The target surface covered here is the edge of a β-sheet, where exposed backbone runs beside hydrophobic side chains and charged loops. It belongs to an MSP domain-containing protein from Trichinella, and the sequence may represent just one domain.

Target sequence: MDEEVIETIPDKEIIIFGERSQTVQAELTIKNICKDRIAYKIRCSSFKISISPKIGILEPEQSCKITLTRNPVENEESAKLLIMVLKIDNSQTNPTMVWATSEKLPYRKRLKIMLEEE

Starting minibinder, 94 residues: DDDDDDSTISFFFSLKEGDIRERGSIQVNLKEIKKLSPSEIREFLERQLEDQIKELKEELDEGDPESRRFIKKMEKRLKRLLKKIERYLFRRLQ

Folding the sequences together gives this model.
Amino acid sequence: MDEEVIETIPDKEIIIFGERSQTVQAELTIKNICKDRIAYKIRCSSFKISISPKIGILEPEQSCKITLTRNPVENEESAKLLIMVLKIDNSQTNPTMVWATSEKLPYRKRLKIMLEEE
Amino acid sequence: DDDDDDSTISFFFSLKEGDIRERGSIQVNLKEIKKLSPSEIREFLERQLEDQIKELKEELDEGDPESRRFIKKMEKRLKRLLKKIERYLFRRLQ
């Protein structure tokens, strides 16, 4: 019985409109919907998309806003966003150490990012 | 279940004309949008843009001819963006 660990808004696709020579920002909200504290780490398949914050800890029911910044692109039409999550205990307070030392398999959630011209 | 479609997608845009920047987002629930006809989807999108244009008019002095020109240019760009969002939604819902 697999229970979801996080909720995201949006939960499927992020579509970014803007001139390809410009920088455009988008937002993603993530929420810890499980009873444990979690550590998250976010990666993107495109190096033109910056993520802030890309790592952190959420208490149960805590939400956080993730800013995605699309830097100038030439030919990219899409990218994939990967959110990795580990459940942690109360002694674990440094997310960098959690991800550097954990041997657990993380929960993974994927979203699609579409890059559209203005 | 892939057909559940209680999923959300978000459109983000940023339009700059001179010193004026219009940023915005539109969030769509796929289950709800599938219930709408093509004309109802267009009306939904147009209402989103009307709010953006209203805010722009409140920020600028409408008595100033230069400000009215910028508003008209930005309105045209926003309407073009709306058509692209509409096309994306129609492709997505196929």

The binder's first strand pairs with the target from Asp11 to Phe17, while its third helix lies over target Ile15, Phe17 and Met114. All structures and effects on binding are a model's predictions, presumably reasonable guesses, and none is measured. Each variant is built from and compared with the reference, the best design so far. Mutations always name binder residues.

## Ile9Pro

Binder Ile9, in the first strand, rests against target Glu13 and Ile15. What's the verdict on Ile9Pro?

Prediction: Strongly unfavourable, with much weaker binding. No reliable bound arrangement emerges. Proline restricts the backbone and lacks an amide hydrogen, so it probably distorts the pairing strand as well as removing isoleucine's packing.

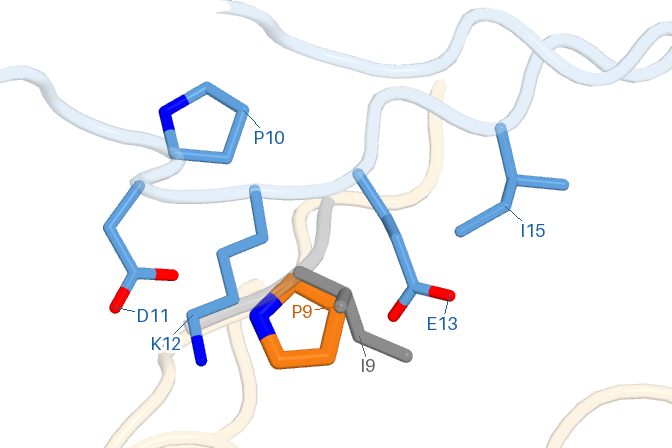
Ile9Pro beside target Pro10, Asp11, Lys12, Glu13 and Ile15, with the old side chain gray, the new one orange and target residues blue. These views use one predicted model apiece and draw its polar contacts as dashes; a bond that most other predictions lack is treated as absent in the text.

## Phe12Val

Further along that strand, binder Phe12 lies against target Ile14, Ala26 and Glu27, and pairs its backbone with Ile15 and Phe17. Is Phe12Val better, worse or the same for binding?

Prediction: Worse. The binder cannot be placed with confidence. Valine suits strands, but is presumably too short to cover what the ring covers.

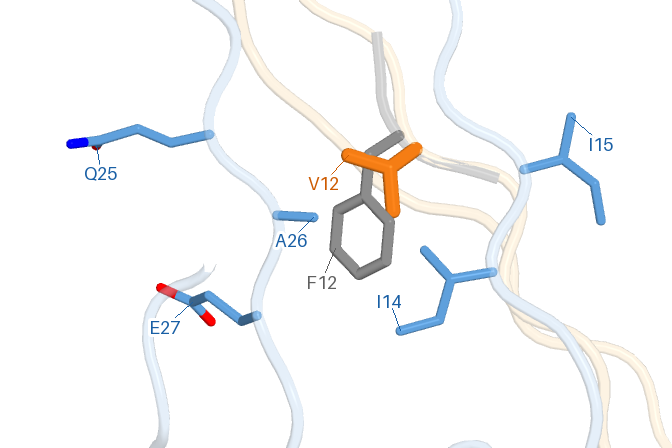
Phe12Val with target Ile14, Ile15, Gln25, Ala26 and Glu27.

## Ile9His/Lys84Arg

Binder Ile9 contacts target Glu13 and Ile15. Lys84, in the binder's third helix, leans on target Phe17 and Glu118 and hydrogen-bonds to the backbone of Glu117 and Glu118. How does Ile9His/Lys84Arg affect affinity?

Prediction: Affinity falls sharply. The modelled complex is too uncertain to read. A polar histidine may sit poorly against target Ile15, though the arginine could also contribute.

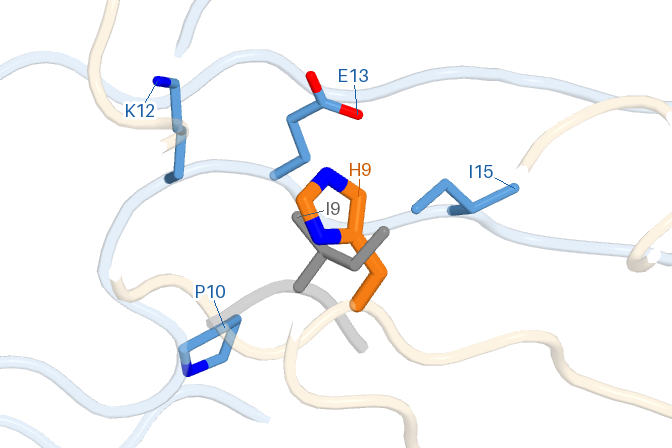
Ile9His, laid onto the earlier design's pose, with target Pro10, Lys12, Glu13 and Ile15.

## Phe12Leu/Lys84Ala

Binder Phe12 covers target Ile14 and Ala26, while binder Lys84 reaches target Phe17 and the end of that chain. What's the verdict on Phe12Leu/Lys84Ala?

Prediction: Very unfavourable, with far weaker binding. No dependable pose is found. Shrinking both side chains probably removes packing in two places, but their shares cannot be separated.

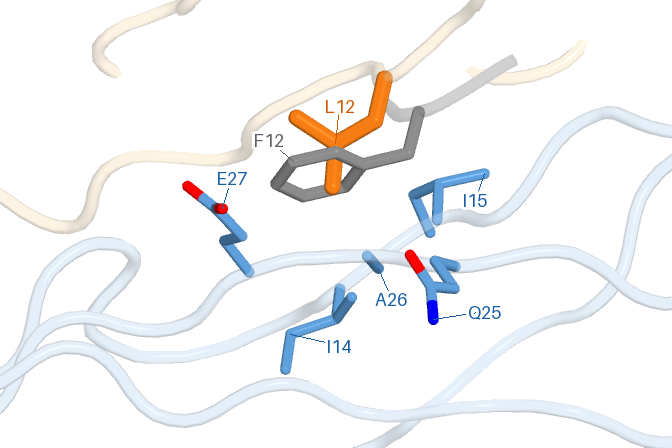
Phe12Leu with target Ile14, Ile15, Gln25, Ala26 and Glu27.

## Thr8Ala

Thr8 begins the binder's first strand, touching target Pro10, pairing with the backbone of Asp11 and Lys12, and making further hydrogen bonds to Asp11. Is Thr8Ala better, worse or the same?

Prediction: Much worse. The binder's position becomes uncertain. Alanine lacks threonine's hydroxyl and branching, which likely help fasten this end of the strand to the target loop.

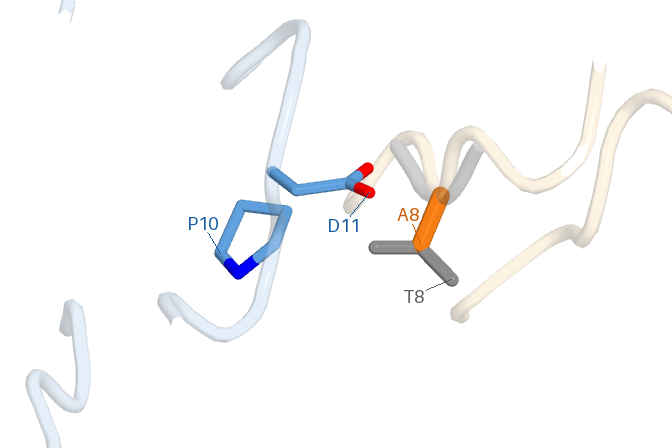
Thr8Ala with target Pro10 and Asp11.

## Asp6Lys/Ser10Ala

Asp6, in the binder's opening loop, grazes target Asp11. Binder Ser10 sits against target Pro10 and pairs with Glu13 and Ile15. What does Asp6Lys/Ser10Ala do to affinity?

Prediction: Affinity increases, and this variant becomes the reference. Both positions keep their contacts, so these do not explain the gain. Lysine may suit the acidic neighbourhood, or alanine the nonpolar proline ring.

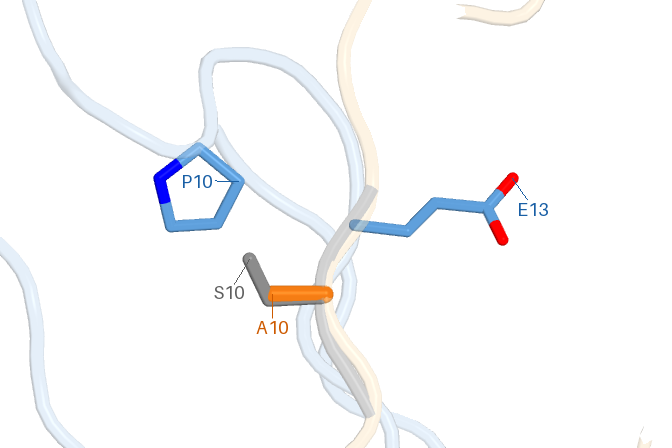
Ser10Ala with target Pro10 and Glu13.

## Phe12Thr

The ring of binder Phe12 still spans target Ile14, Ala26 and Glu27. What's the verdict on Phe12Thr?

Prediction: Unfavourable, with weaker binding. Threonine keeps the backbone pairing but packs only against target Ala26, and binder Ser14 loses its backbone bond to target Phe17. A new salt bridge from binder Arg23 to target Glu27 apparently cannot make up for the ring.

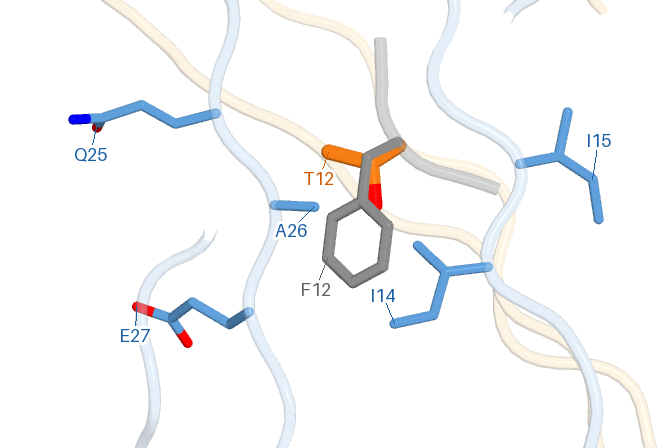
Phe12Thr with target Ile14, Ile15, Gln25, Ala26 and Glu27.

## Phe12Pro/Leu15Ile

Binder Phe12 bonds through its backbone to target Ile15 and Phe17, and Leu15, on the same binder strand, touches target Glu118. Is Phe12Pro/Leu15Ile better, worse or the same?

Prediction: Far worse. No convincing complex forms in the model. Proline removes both the ring and an amide hydrogen used in pairing, making it the likelier cause, although it is not tested alone.

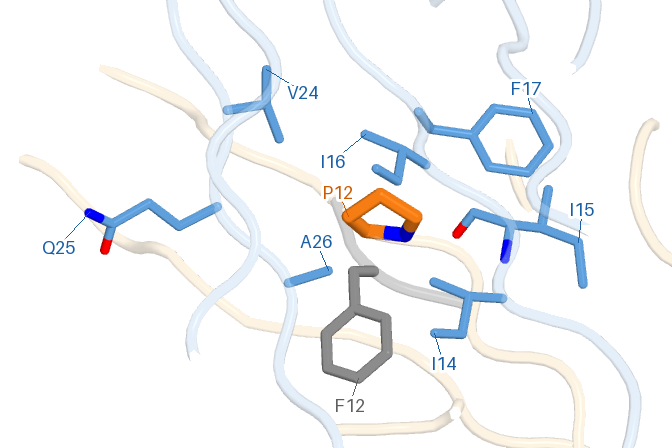
Phe12Pro, laid onto the earlier design's pose, with target Ile14 to Phe17 and Val24 to Ala26.

## Phe11Met/Arg77Ile

Phe11, on the binder's first strand, presses on target Ile15 and Phe17. Arg77, on its third helix, forms a salt bridge with target Glu118. How does affinity respond to Phe11Met/Arg77Ile?

Prediction: Affinity decreases. Methionine keeps both neighbours, isoleucine makes no lasting target contact, and binder Lys84 now bridges to target Glu118. Binder Ser14 also loses its bond to target Phe17. The cost could come from replacing a rigid ring, from removing a positive charge, or from both.

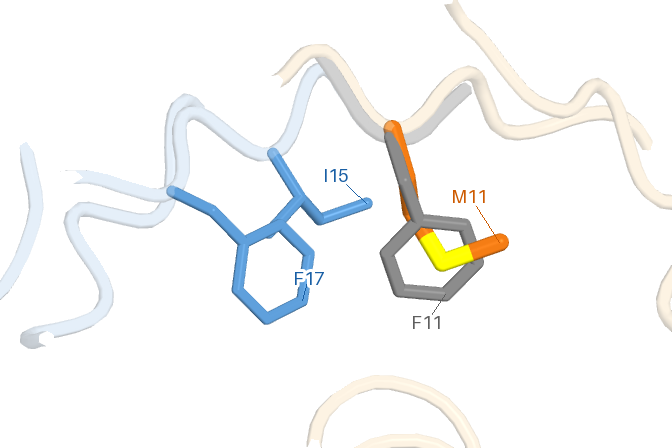
Phe11Met with target Ile15 and Phe17.

## Arg21Gln

Arg21, on the binder's second strand, only brushes target Gln22. What's the verdict on Arg21Gln?

Prediction: Neutral, with binding about unchanged. Glutamine has no persistent target contact, suggesting that the original touch matters little. The reference keeps arginine.

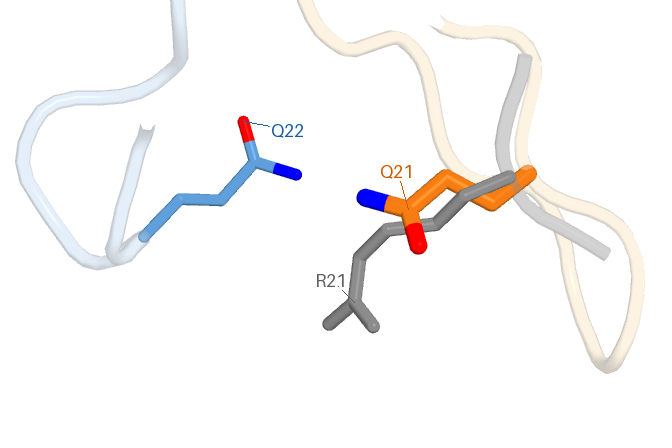
Arg21Gln with target Gln22.

## Gln27Leu

Binder Gln27, also on the second strand, just reaches the target's Ile9. Is Gln27Leu better, worse or the same?

Prediction: Better, and the mutation joins the reference. Leucine settles against target Ile9 and Pro10. It probably buries this nonpolar patch more effectively than a polar amide does.

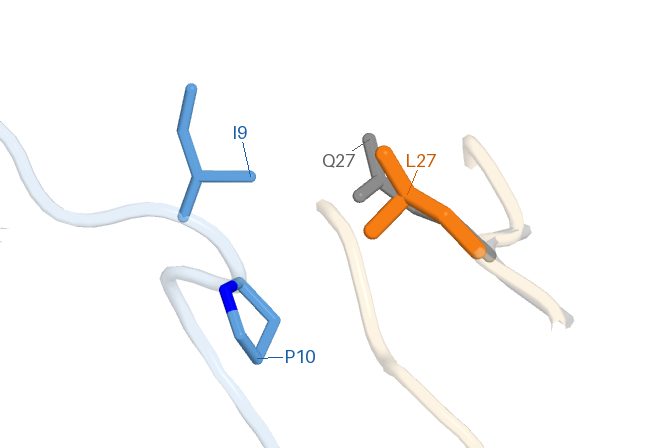
Gln27Leu with target Ile9 and Pro10.

## Thr8Ser/Tyr88His

Binder Thr8 holds the target loop from Pro10 to Lys12. Tyr88, on the binder's third helix, hydrogen-bonds to target Glu13 and lies over Ile15 and Met114. How does Thr8Ser/Tyr88His affect affinity?

Prediction: Affinity decreases. Both replacements retain the same partners, so the contacts offer no clear explanation. Either smaller side chain may simply bury less surface.

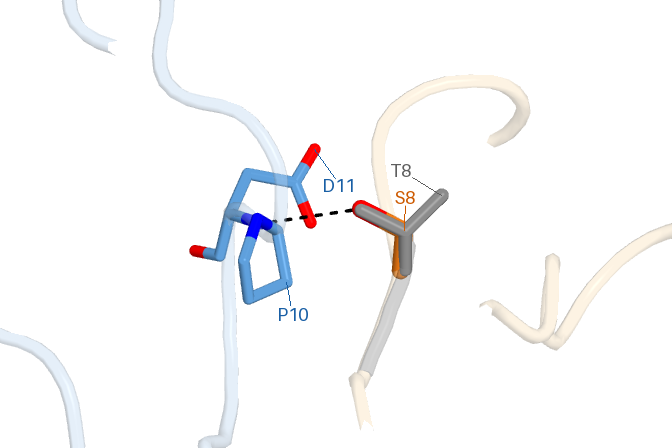
Thr8Ser with target Pro10 and Asp11.

## Phe11Tyr/Phe12His

Binder Phe11 faces target Ile15 and Phe17, while binder Phe12 faces target Ile14, Ala26 and Glu27 on the sheet's other side. What's the verdict on Phe11Tyr/Phe12His?

Prediction: Strongly unfavourable, with much weaker binding. The model yields no trustworthy placement. Both residues remain aromatic, but one or both may bring polar atoms into surroundings that prefer hydrocarbon.

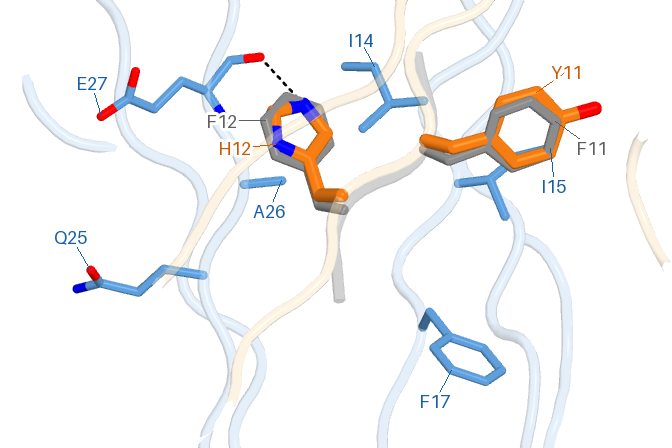
Phe11Tyr/Phe12His with target Ile14, Ile15, Phe17, Gln25, Ala26 and Glu27.

## Phe12Thr with Leu27 present

In the reference carrying Leu27, binder Phe12 still covers target Ile14, Ala26 and Glu27. Is Phe12Thr better, worse or the same in this setting?

Prediction: Worse. Of those three partners only Ala26 remains, and binder Ser14 releases target Phe17 and Val24. Binder Lys6 gains contacts, but the missing ring seems to outweigh them.

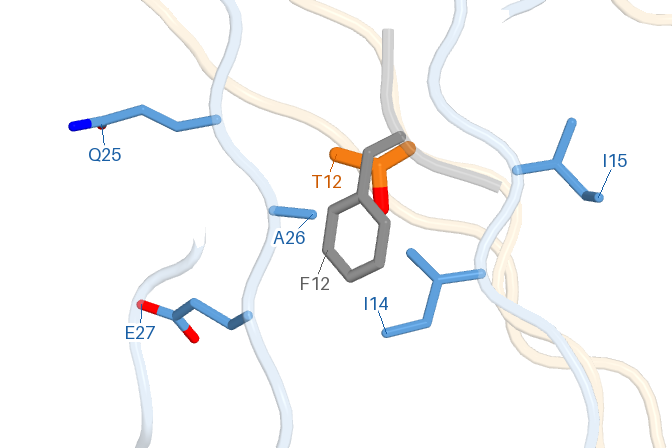
Phe12Thr with target Ile14, Ile15, Gln25, Ala26 and Glu27.

## Asp5Pro/Lys76Arg

Neither Asp5 in the binder's opening loop nor Lys76 in its third helix touches the target consistently. What does Asp5Pro/Lys76Arg do to affinity?

Prediction: Affinity increases, and both mutations are carried forward. The contacts do not explain this: neither new residue engages the target steadily, and binder Thr8 loses its bonds to the side chain of target Asp11. A stiffer loop or less negative charge might help.

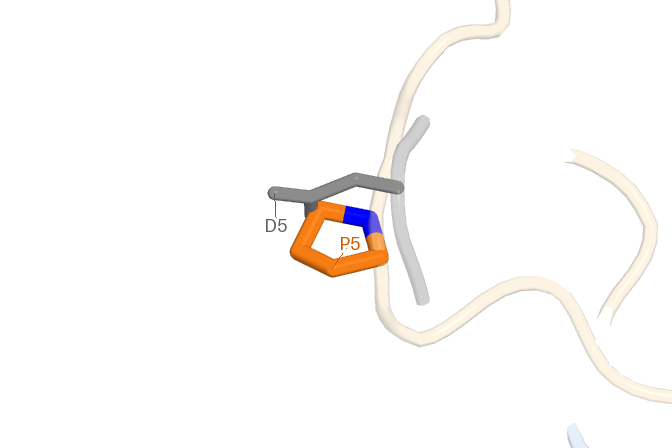
Asp5Pro, with no target residue close enough to be drawn.

## Ser25Gln/Leu81Ile

Ser25, on the binder's second strand, has no regular target partner, while Leu81, on its third helix, rests on target Phe17. What's the verdict on Ser25Gln/Leu81Ile?

Prediction: Unfavourable, with weaker binding. Glutamine skims target Glu27 and isoleucine contacts target Phe17 and Glu118, but binder Phe11 loses its packing against Phe17. The altered branching may disturb this hydrophobic cluster, though neither mutation is isolated.

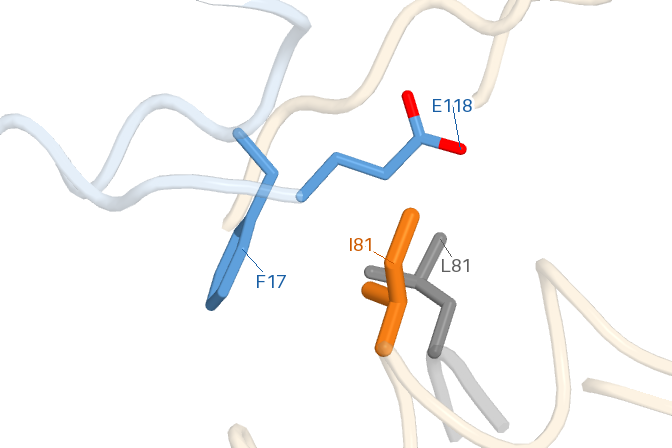
Leu81Ile with target Phe17 and Glu118.

## Phe12Thr/Leu30Glu

Binder Phe12 spans target Ile14, Ala26 and Glu27, and Leu30, in the binder's first helix, lightly touches target Lys12. Is Phe12Thr/Leu30Glu better, worse or the same?

Prediction: Much worse. Glutamate gains a salt bridge to target Lys12, but threonine packs only against target Ala26, and binder Ser14 and Leu15 lose their target contacts. Replacing leucine with a charge may also unsettle the binder's own packing.

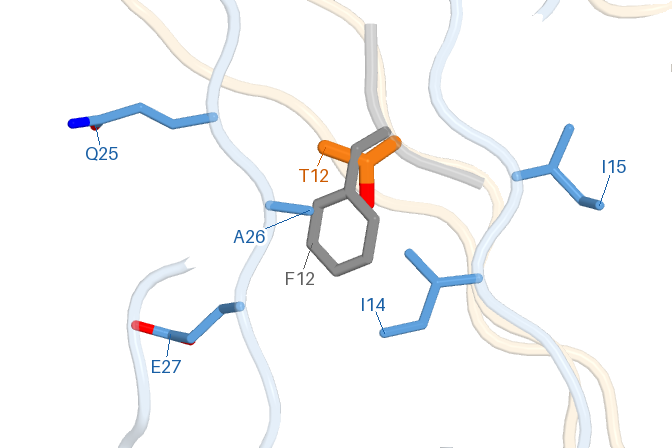
Phe12Thr with target Ile14, Ile15, Gln25, Ala26 and Glu27.

## Phe12Thr/Ile53Met

Binder Phe12 covers the patch around target Ile14, whereas Ile53, in the binder's second helix, makes no sustained target contact. How does Phe12Thr/Ile53Met affect affinity?

Prediction: Affinity decreases. Methionine finds no steady partner, and threonine again gives up target Ile14 and Glu27. The resemblance to Phe12Thr alone suggests that the lost ring is mainly responsible.

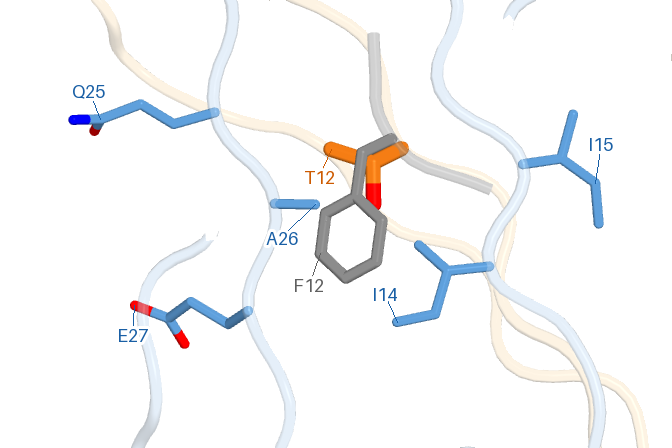
Phe12Thr with target Ile14, Ile15, Gln25, Ala26 and Glu27.

## Phe12Thr/Leu93Lys

Binder Phe12 lies on that same patch, while Leu93, at the end of the binder's third helix, has no stable target contact. What's the verdict on Phe12Thr/Leu93Lys?

Prediction: Very unfavourable, with far weaker binding. Threonine shows its familiar losses, and lysine does not engage the target. The contacts leave the larger drop unexplained, though leucine may support the binder's fold.

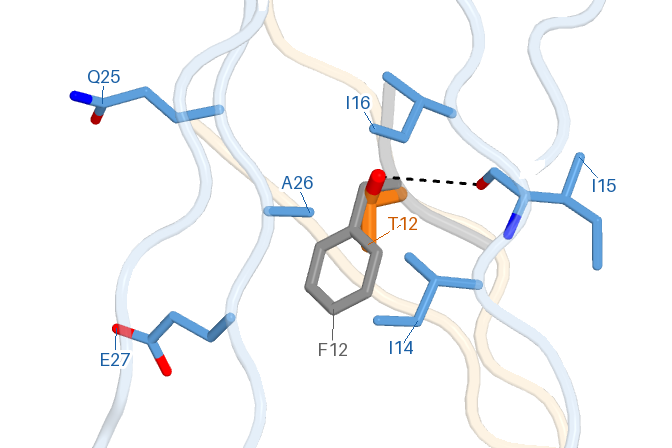
Phe12Thr with target Ile14, Ile15, Ile16, Gln25, Ala26 and Glu27.

## What the predictions favour

The best design is Asp5Pro/Asp6Lys/Ser10Ala/Gln27Leu/Lys76Arg. It is predicted to bind far better than the start, with a confidently modelled interface.

Final sequence: DDDDPKSTIAFFFSLKEGDIRERGSILVNLKEIKKLSPSEIREFLERQLEDQIKELKEELDEGDPESRRFIKKMERRLKRLLKKIERYLFRRLQ

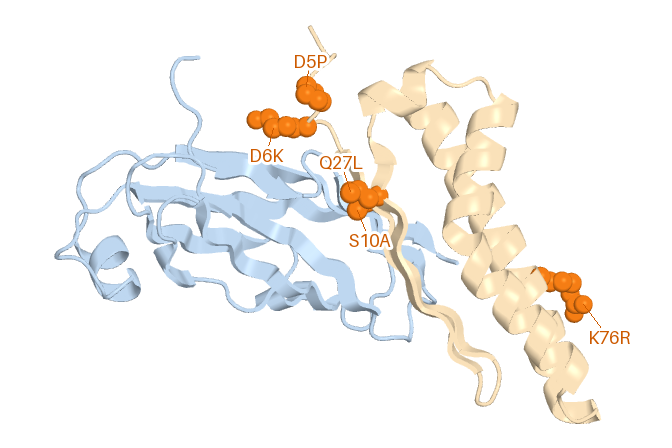
The whole final complex, with the target pale blue, the binder pale orange and side chains that differ from the start as orange spheres.

The predictions favour an unbroken, proline-free binder strand that pairs with the target's sheet edge through positions 8, 10, 12 and 14. Binder Thr8 offers a hydroxyl to the backbone of target Asp11, and binder Phe12 lays a large nonpolar ring across target Ile14, Ala26 and Glu27. On the other face, binder Ile9, Phe11, Leu81, Ile85 and Tyr88 supply hydrophobic bulk around target Ile15, Phe17 and Met114. A leucine at binder position 27 extends the coverage to target Ile9 and Pro10.

At the rim, the favoured design sets positive side chains against acidic ones: binder Lys6, Arg77 and Arg92 meet target Glu4, Glu118 and Glu13, respectively, although none of these bridges is tested alone. The predictions argue against shrinking binder Thr8 or Phe12, against adding polarity to the hydrophobic contacts, and against counting on a new salt bridge to repay lost packing.